A lysine on a loop of the target, close to a glutamate on a neighboring strand, gave this site a charged patch beside a run of aromatic and aliphatic side chains. The target was an exo-beta-D-glucosaminidase Ig-fold domain-containing protein from Bacteroidales, possibly just one domain of it, and the binder was a 120-residue nanobody.

Target sequence: MPKAEVEFEYSISNDSEGAEFEVIVHNPTDKIAFFMEFILSDKVSGEPVLPVFWNDNYISLLPGETRILKGTAKDNRAEQMEILMQGYNLDN

Starting nanobody: QVQLQESGGGLVQAGGSLRLSCAASGSISKFNNLDWDRQAPGKQRELVATITRRDVETYADSVKGRFTISRDNAKNTVYLQMNSLKPEDTAVYYCNARKNTGNYGVDDYWGQGTQVTVSS

All structures and binding effects here were computed, and none was tested by experiment. Residues are numbered sequentially along each chain, not by an antibody scheme. Each step made one replacement in the parent, the best design up to that point, and was compared with it.

## Step 1: R98K

R98K, in CDR3, was predicted to bind far worse. The binder's Arg98 had packed against target Lys43 and formed a salt bridge with target Glu82, whereas the lysine variant had no reliable pose. Lysine kept the charge, so arginine's reach and flat guanidinium group probably mattered too. The starting design remained the parent.

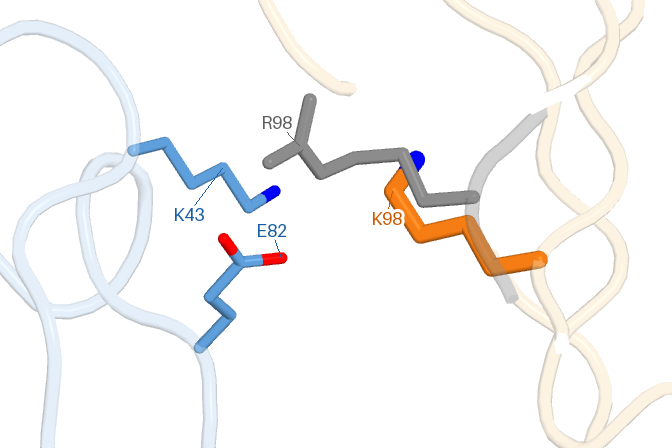
R98K beside target Lys43 and Glu82, with the old side chain in gray, the new one in orange and target residues in blue. Only one of the repeated predictions is pictured each time, with dashes for its possible hydrogen bonds; a bond that most other predictions lack is treated as absent in the text.

## Step 2: N103S

With N103S, also in CDR3, computed binding went down sharply. Asn103 had only grazed target Met85, Gln86 and Asn92, yet the serine variant could not be placed with confidence. Such light contacts did not explain the loss; asparagine may have helped shape the loop. The parent stayed.

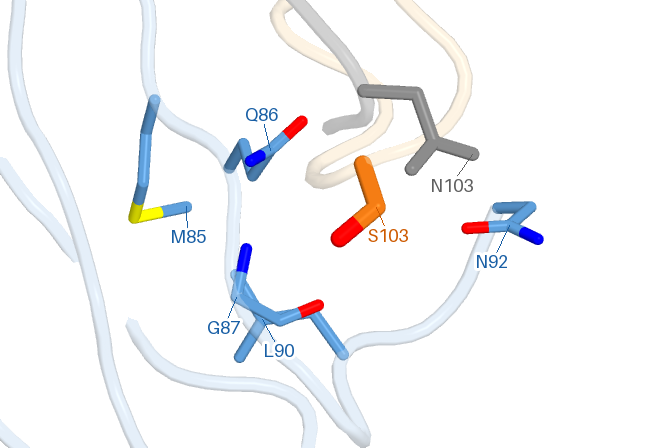
N103S laid onto the parent's pose, near target Met85, Gln86, Gly87, Leu90 and Asn92.

## Step 3: R98N

R98N was predicted to diminish binding greatly and was dropped. Short, neutral asparagine could not reproduce the salt bridge to target Glu82 and offered less surface to target Lys43, which may be why no dependable complex emerged.

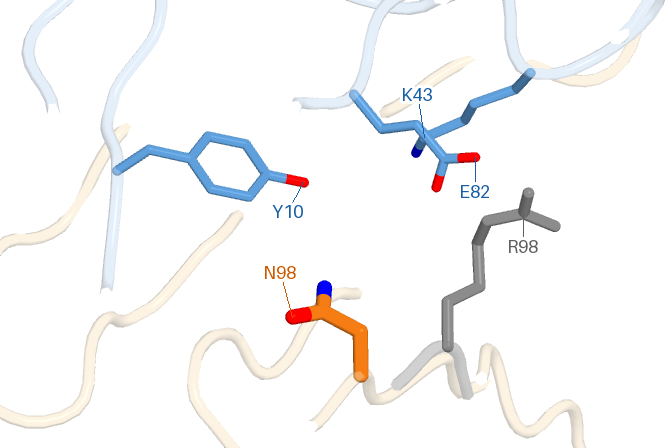
R98N with target Tyr10, Lys43 and Glu82.

## Step 4: N100A

Predicted binding was improved by N100A in CDR3. Asn100 had packed against target Phe8 and Leu84 and hydrogen-bonded to the backbone of target Ile83. Alanine gave up the bond but kept the packing, and a methyl group plausibly suited these nonpolar neighbors better than an amide did. Elsewhere, the binder's Arg54 gained packing on target Tyr10 and a salt bridge to target Glu22. This variant became the parent.

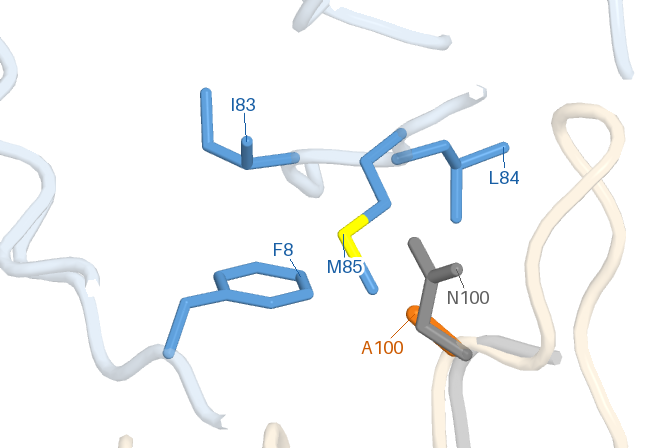
N100A among target Phe8, Ile83, Leu84 and Met85.

## Step 5: Y104E

The CDR3 replacement Y104E was predicted to bind much worse. Tyr104 had hydrogen-bonded to target Glu37 and Gln86, packed against both as well as Ile39 and Met85, and paired backbone to backbone with Met85. Glutamate removed the ring and would have brought a negative charge near Glu37, either of which could account for the uncertain pose. It was not kept.

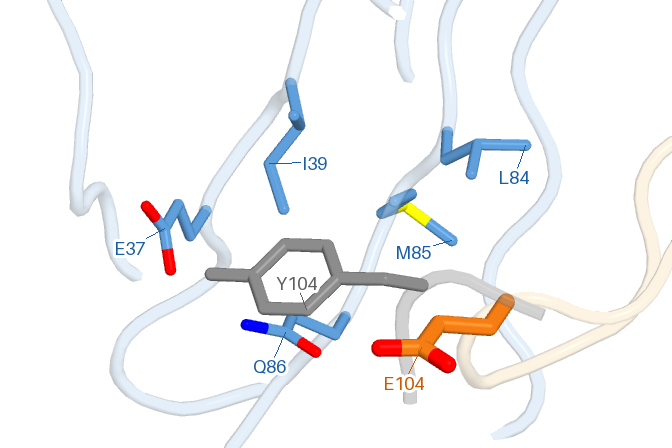
Y104E with target Glu37, Ile39, Leu84, Met85 and Gln86.

## Step 6: V56T

Computed binding went up with V56T in CDR2. Like valine, threonine packed against target Ser11, and it added a hydrogen bond to the backbone of target Ile12. The binder's Thr58 gained packing on Ile12, while its Asn32 lost packing on target Tyr10. A less hydrophobic side chain may have suited this polar stretch of strand. The parent now carried V56T+N100A.

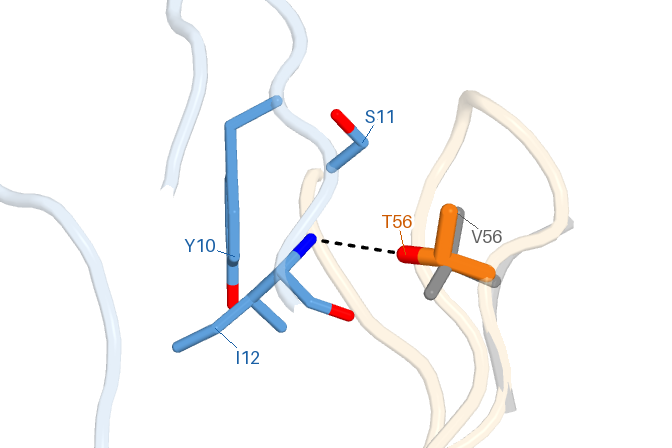
V56T alongside target Tyr10, Ser11 and Ile12.

## Step 7: R98W

R98W greatly reduced predicted binding and was discarded. Tryptophan offered a broad, flat surface but no charge to pair with target Glu82, and its rigid ring may have fitted poorly beside target Lys43. The modeling found no convincing pose.

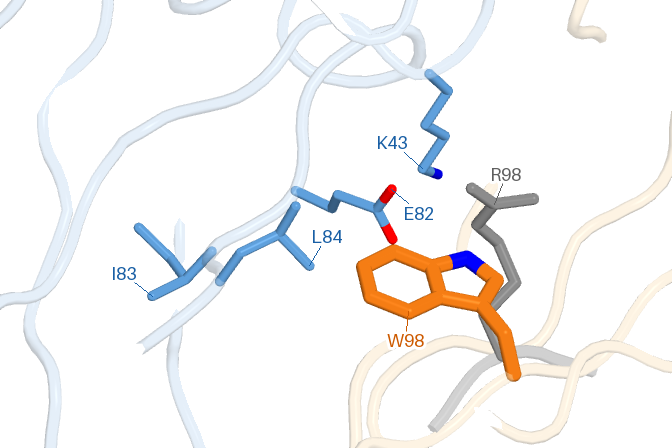
R98W laid onto the parent's pose, with target Lys43, Glu82, Ile83 and Leu84.

## Step 8: G102Q

Predicted binding was essentially unchanged by G102Q in CDR3. Gly102 had merely brushed target Met85, Leu90, Asp91 and Asn92. Glutamine packed against Leu90, hydrogen-bonded to the backbone of target Gly87 and made a backbone-to-backbone bond with Asn92. The binder's Ala100 and Val106 gained packing on target Leu84, but its Asn32 traded packing on target Phe8 for Tyr10, and its Thr58 lost packing on target Ile12. Gains and losses may have canceled, and the parent kept glycine.

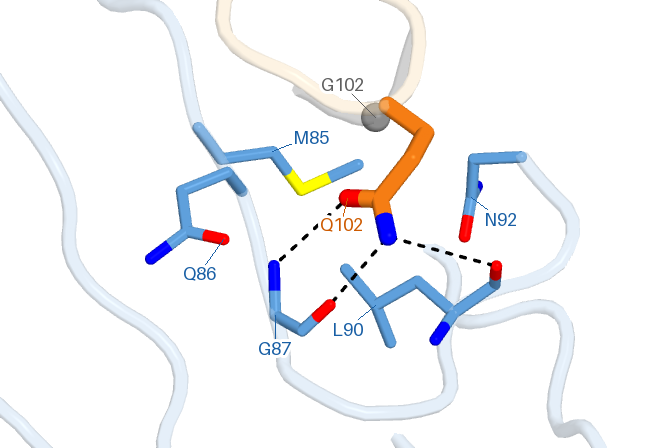
G102Q near target Met85, Gln86, Gly87, Leu90 and Asn92.

## Step 9: Y104A

Y104A was predicted to diminish binding severely and was set aside. Alanine lacked both the ring that had covered target Ile39 and Met85 and the hydroxyl available to target Glu37, and no trustworthy pose remained. Since alanine added no charge, losing the tyrosine side chain seemed enough to explain both results at this position.

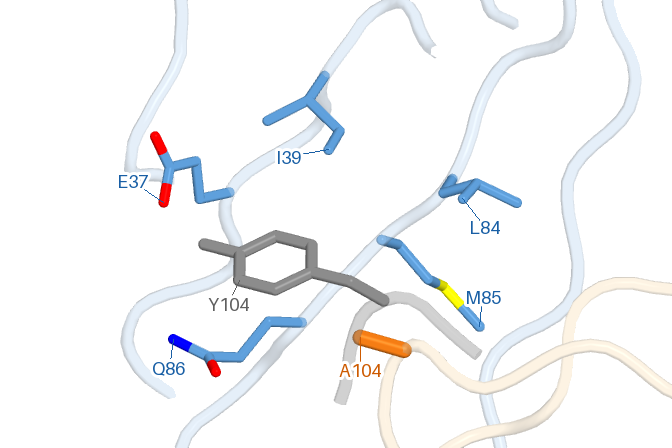
Y104A laid onto the parent's pose, with target Glu37, Ile39, Leu84, Met85 and Gln86.

## Step 10: E57T

Computed binding held about level with E57T in CDR2. Neither glutamate nor threonine made a persistent contact with the target, which probably explained why removing the charge mattered so little. The parent retained Glu57.

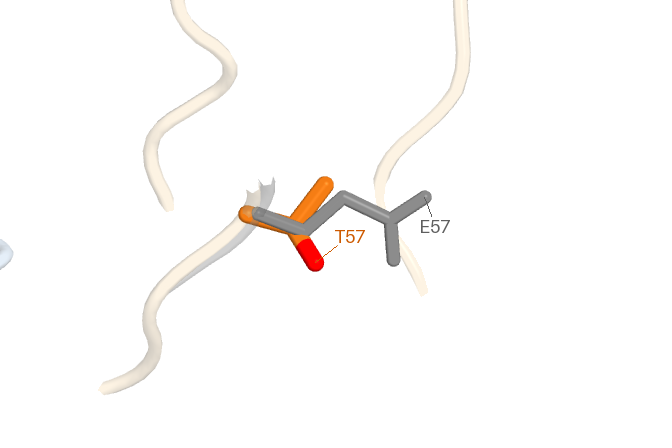
E57T, with no target residue close enough to be drawn.

## Step 11: R98Y

The R98Y variant was predicted to bind far worse and was not carried forward. Tyrosine could in principle donate a hydrogen bond to target Glu82, but it could not replace arginine's salt bridge. As with tryptophan, the binder's placement became uncertain.

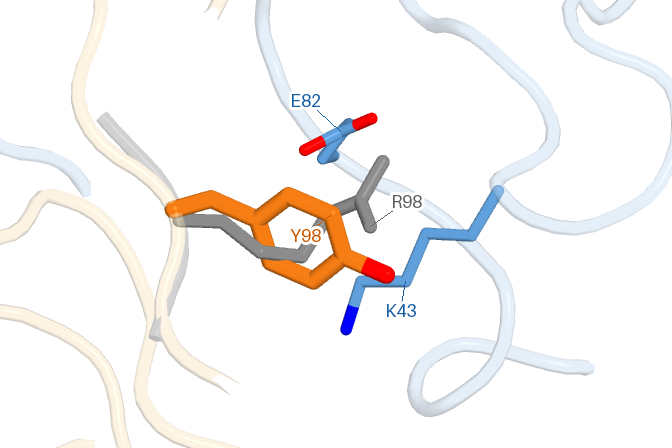
R98Y laid onto the parent's pose, beside target Lys43 and Glu82.

## Step 12: R53S

R53S, in CDR2, was predicted to boost binding. Arg53 had packed against target Glu9 and hydrogen-bonded to the backbone of target Phe8. Serine kept the packing and bonded instead to the backbone of target Tyr10. That tyrosine also gained packing from the binder's Asn33 and a backbone-to-backbone bond with its Arg54, suggesting that the smaller residue let CDR2 settle against the strand. R53S joined the parent.

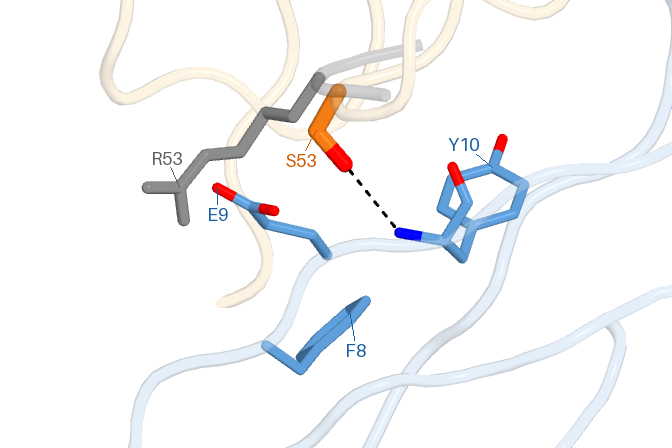
R53S alongside target Phe8, Glu9 and Tyr10.

## Step 13: T58H

T58H, in CDR2, left predicted binding about the same. Both threonine and histidine packed against target Ile12, Ala78 and Glu79, while the hydrogen bond moved from the backbone of Glu79 to that of Ile12. The binder's Thr56 also gained packing on Ile12. The exchange appeared roughly even, and Thr58 stayed.

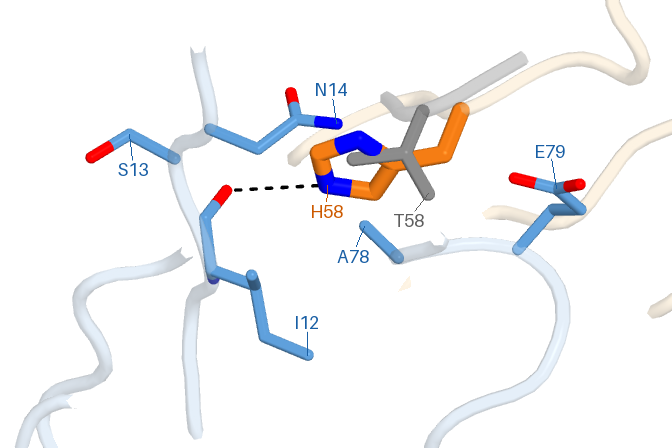
T58H with target Ile12, Ser13, Asn14, Ala78 and Glu79.

## Step 14: T56A

With T56A, computed binding barely moved. Alanine still packed against target Ser11 but lost the hydrogen bond to the backbone of target Ile12. That bond therefore seemed dispensable in this parent, and the gain in step 6 may have owed more to removing valine's hydrophobic bulk. Threonine was retained.

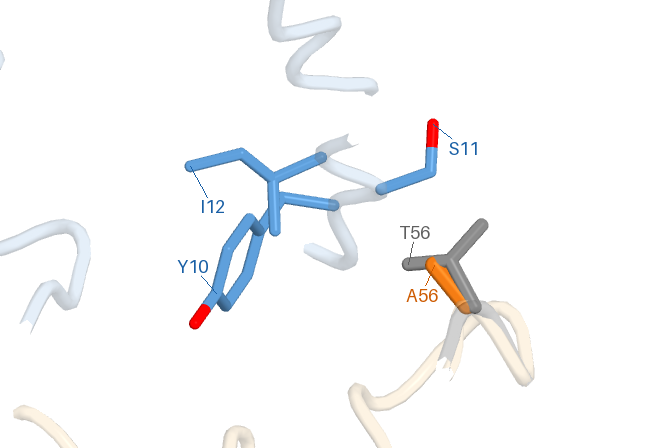
T56A alongside target Tyr10, Ser11 and Ile12.

## Step 15: R98Y

R98Y, now made in the parent carrying Ser53, again sent computed binding steeply down. No firm pose was found without arginine's contacts to target Lys43 and Glu82, so the altered CDR2 evidently did not compensate. Arg98 stayed.

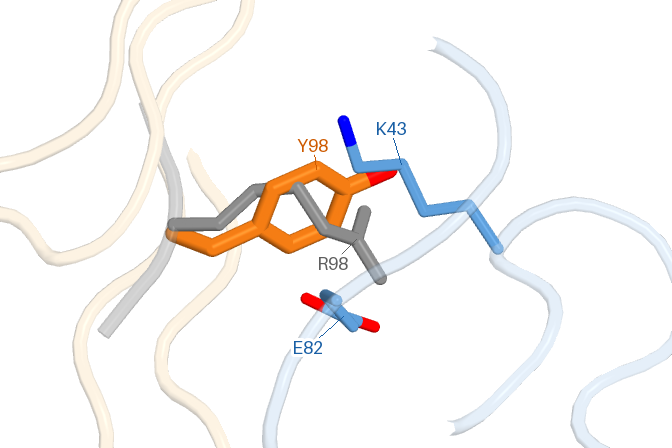
R98Y laid onto the parent's pose, with target Lys43 and Glu82.

## Step 16: A100G

Predicted binding was reduced by A100G. Alanine had packed against target Phe8 and Leu84, which glycine only skimmed. The binder also lost the packing of Asn33 on target Tyr10 and of Leu47 on target Lys43. The methyl group probably filled a small nonpolar space, and glycine may also have loosened the loop. The parent was kept.

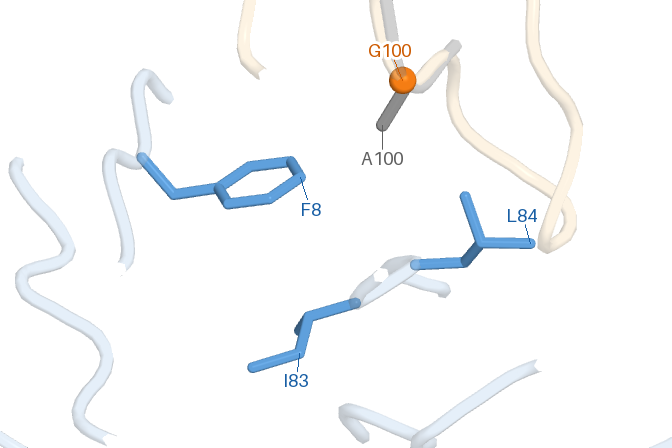
A100G near target Phe8, Ile83 and Leu84.

## The resulting design

The best design was R53S+V56T+N100A, from step 12. It was predicted to bind far better than the starting nanobody, with a confidently modeled interface.

Final nanobody: QVQLQESGGGLVQAGGSLRLSCAASGSISKFNNLDWDRQAPGKQRELVATITSRDTETYADSVKGRFTISRDNAKNTVYLQMNSLKPEDTAVYYCNARKATGNYGVDDYWGQGTQVTVSS

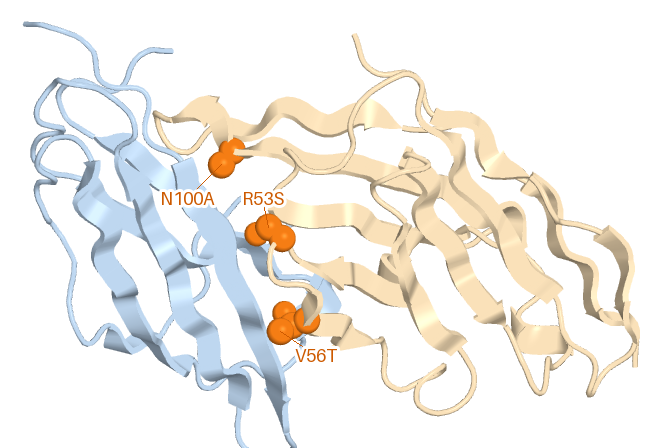
The whole final complex, with the target in pale blue, the binder in pale orange and the side chains that differ from the start as orange spheres.

## What this target wants

The predictions favored a CDR3 with Arg98 against target Lys43 and Glu82, and Tyr104 lying over target Ile39, Leu84, Met85 and Gln86 while hydrogen-bonding to Glu37. They also favored keeping Asn103, whose backbone paired with target Met85 in the final model. At binder position 100, alanine suited target Phe8 and Leu84 better than asparagine or glycine.

Along the target strand from Phe8 to Ile12, the models preferred small CDR2 side chains: serine over arginine at 53, and threonine or alanine at 56. Binder positions 57, 58 and 102 tolerated the one alternative tried at each, without gain. The binder's Asn32, Asn33, Thr52 and Arg54 also lined this strand, and its Asp35, Leu47 and Thr50 contacted target Lys43, but their side-chain preferences went untested.

The changes to avoid, by these predictions, were replacing Arg98, even with lysine, removing the ring of Tyr104, shortening Asn103 to serine and stripping position 100 down to glycine.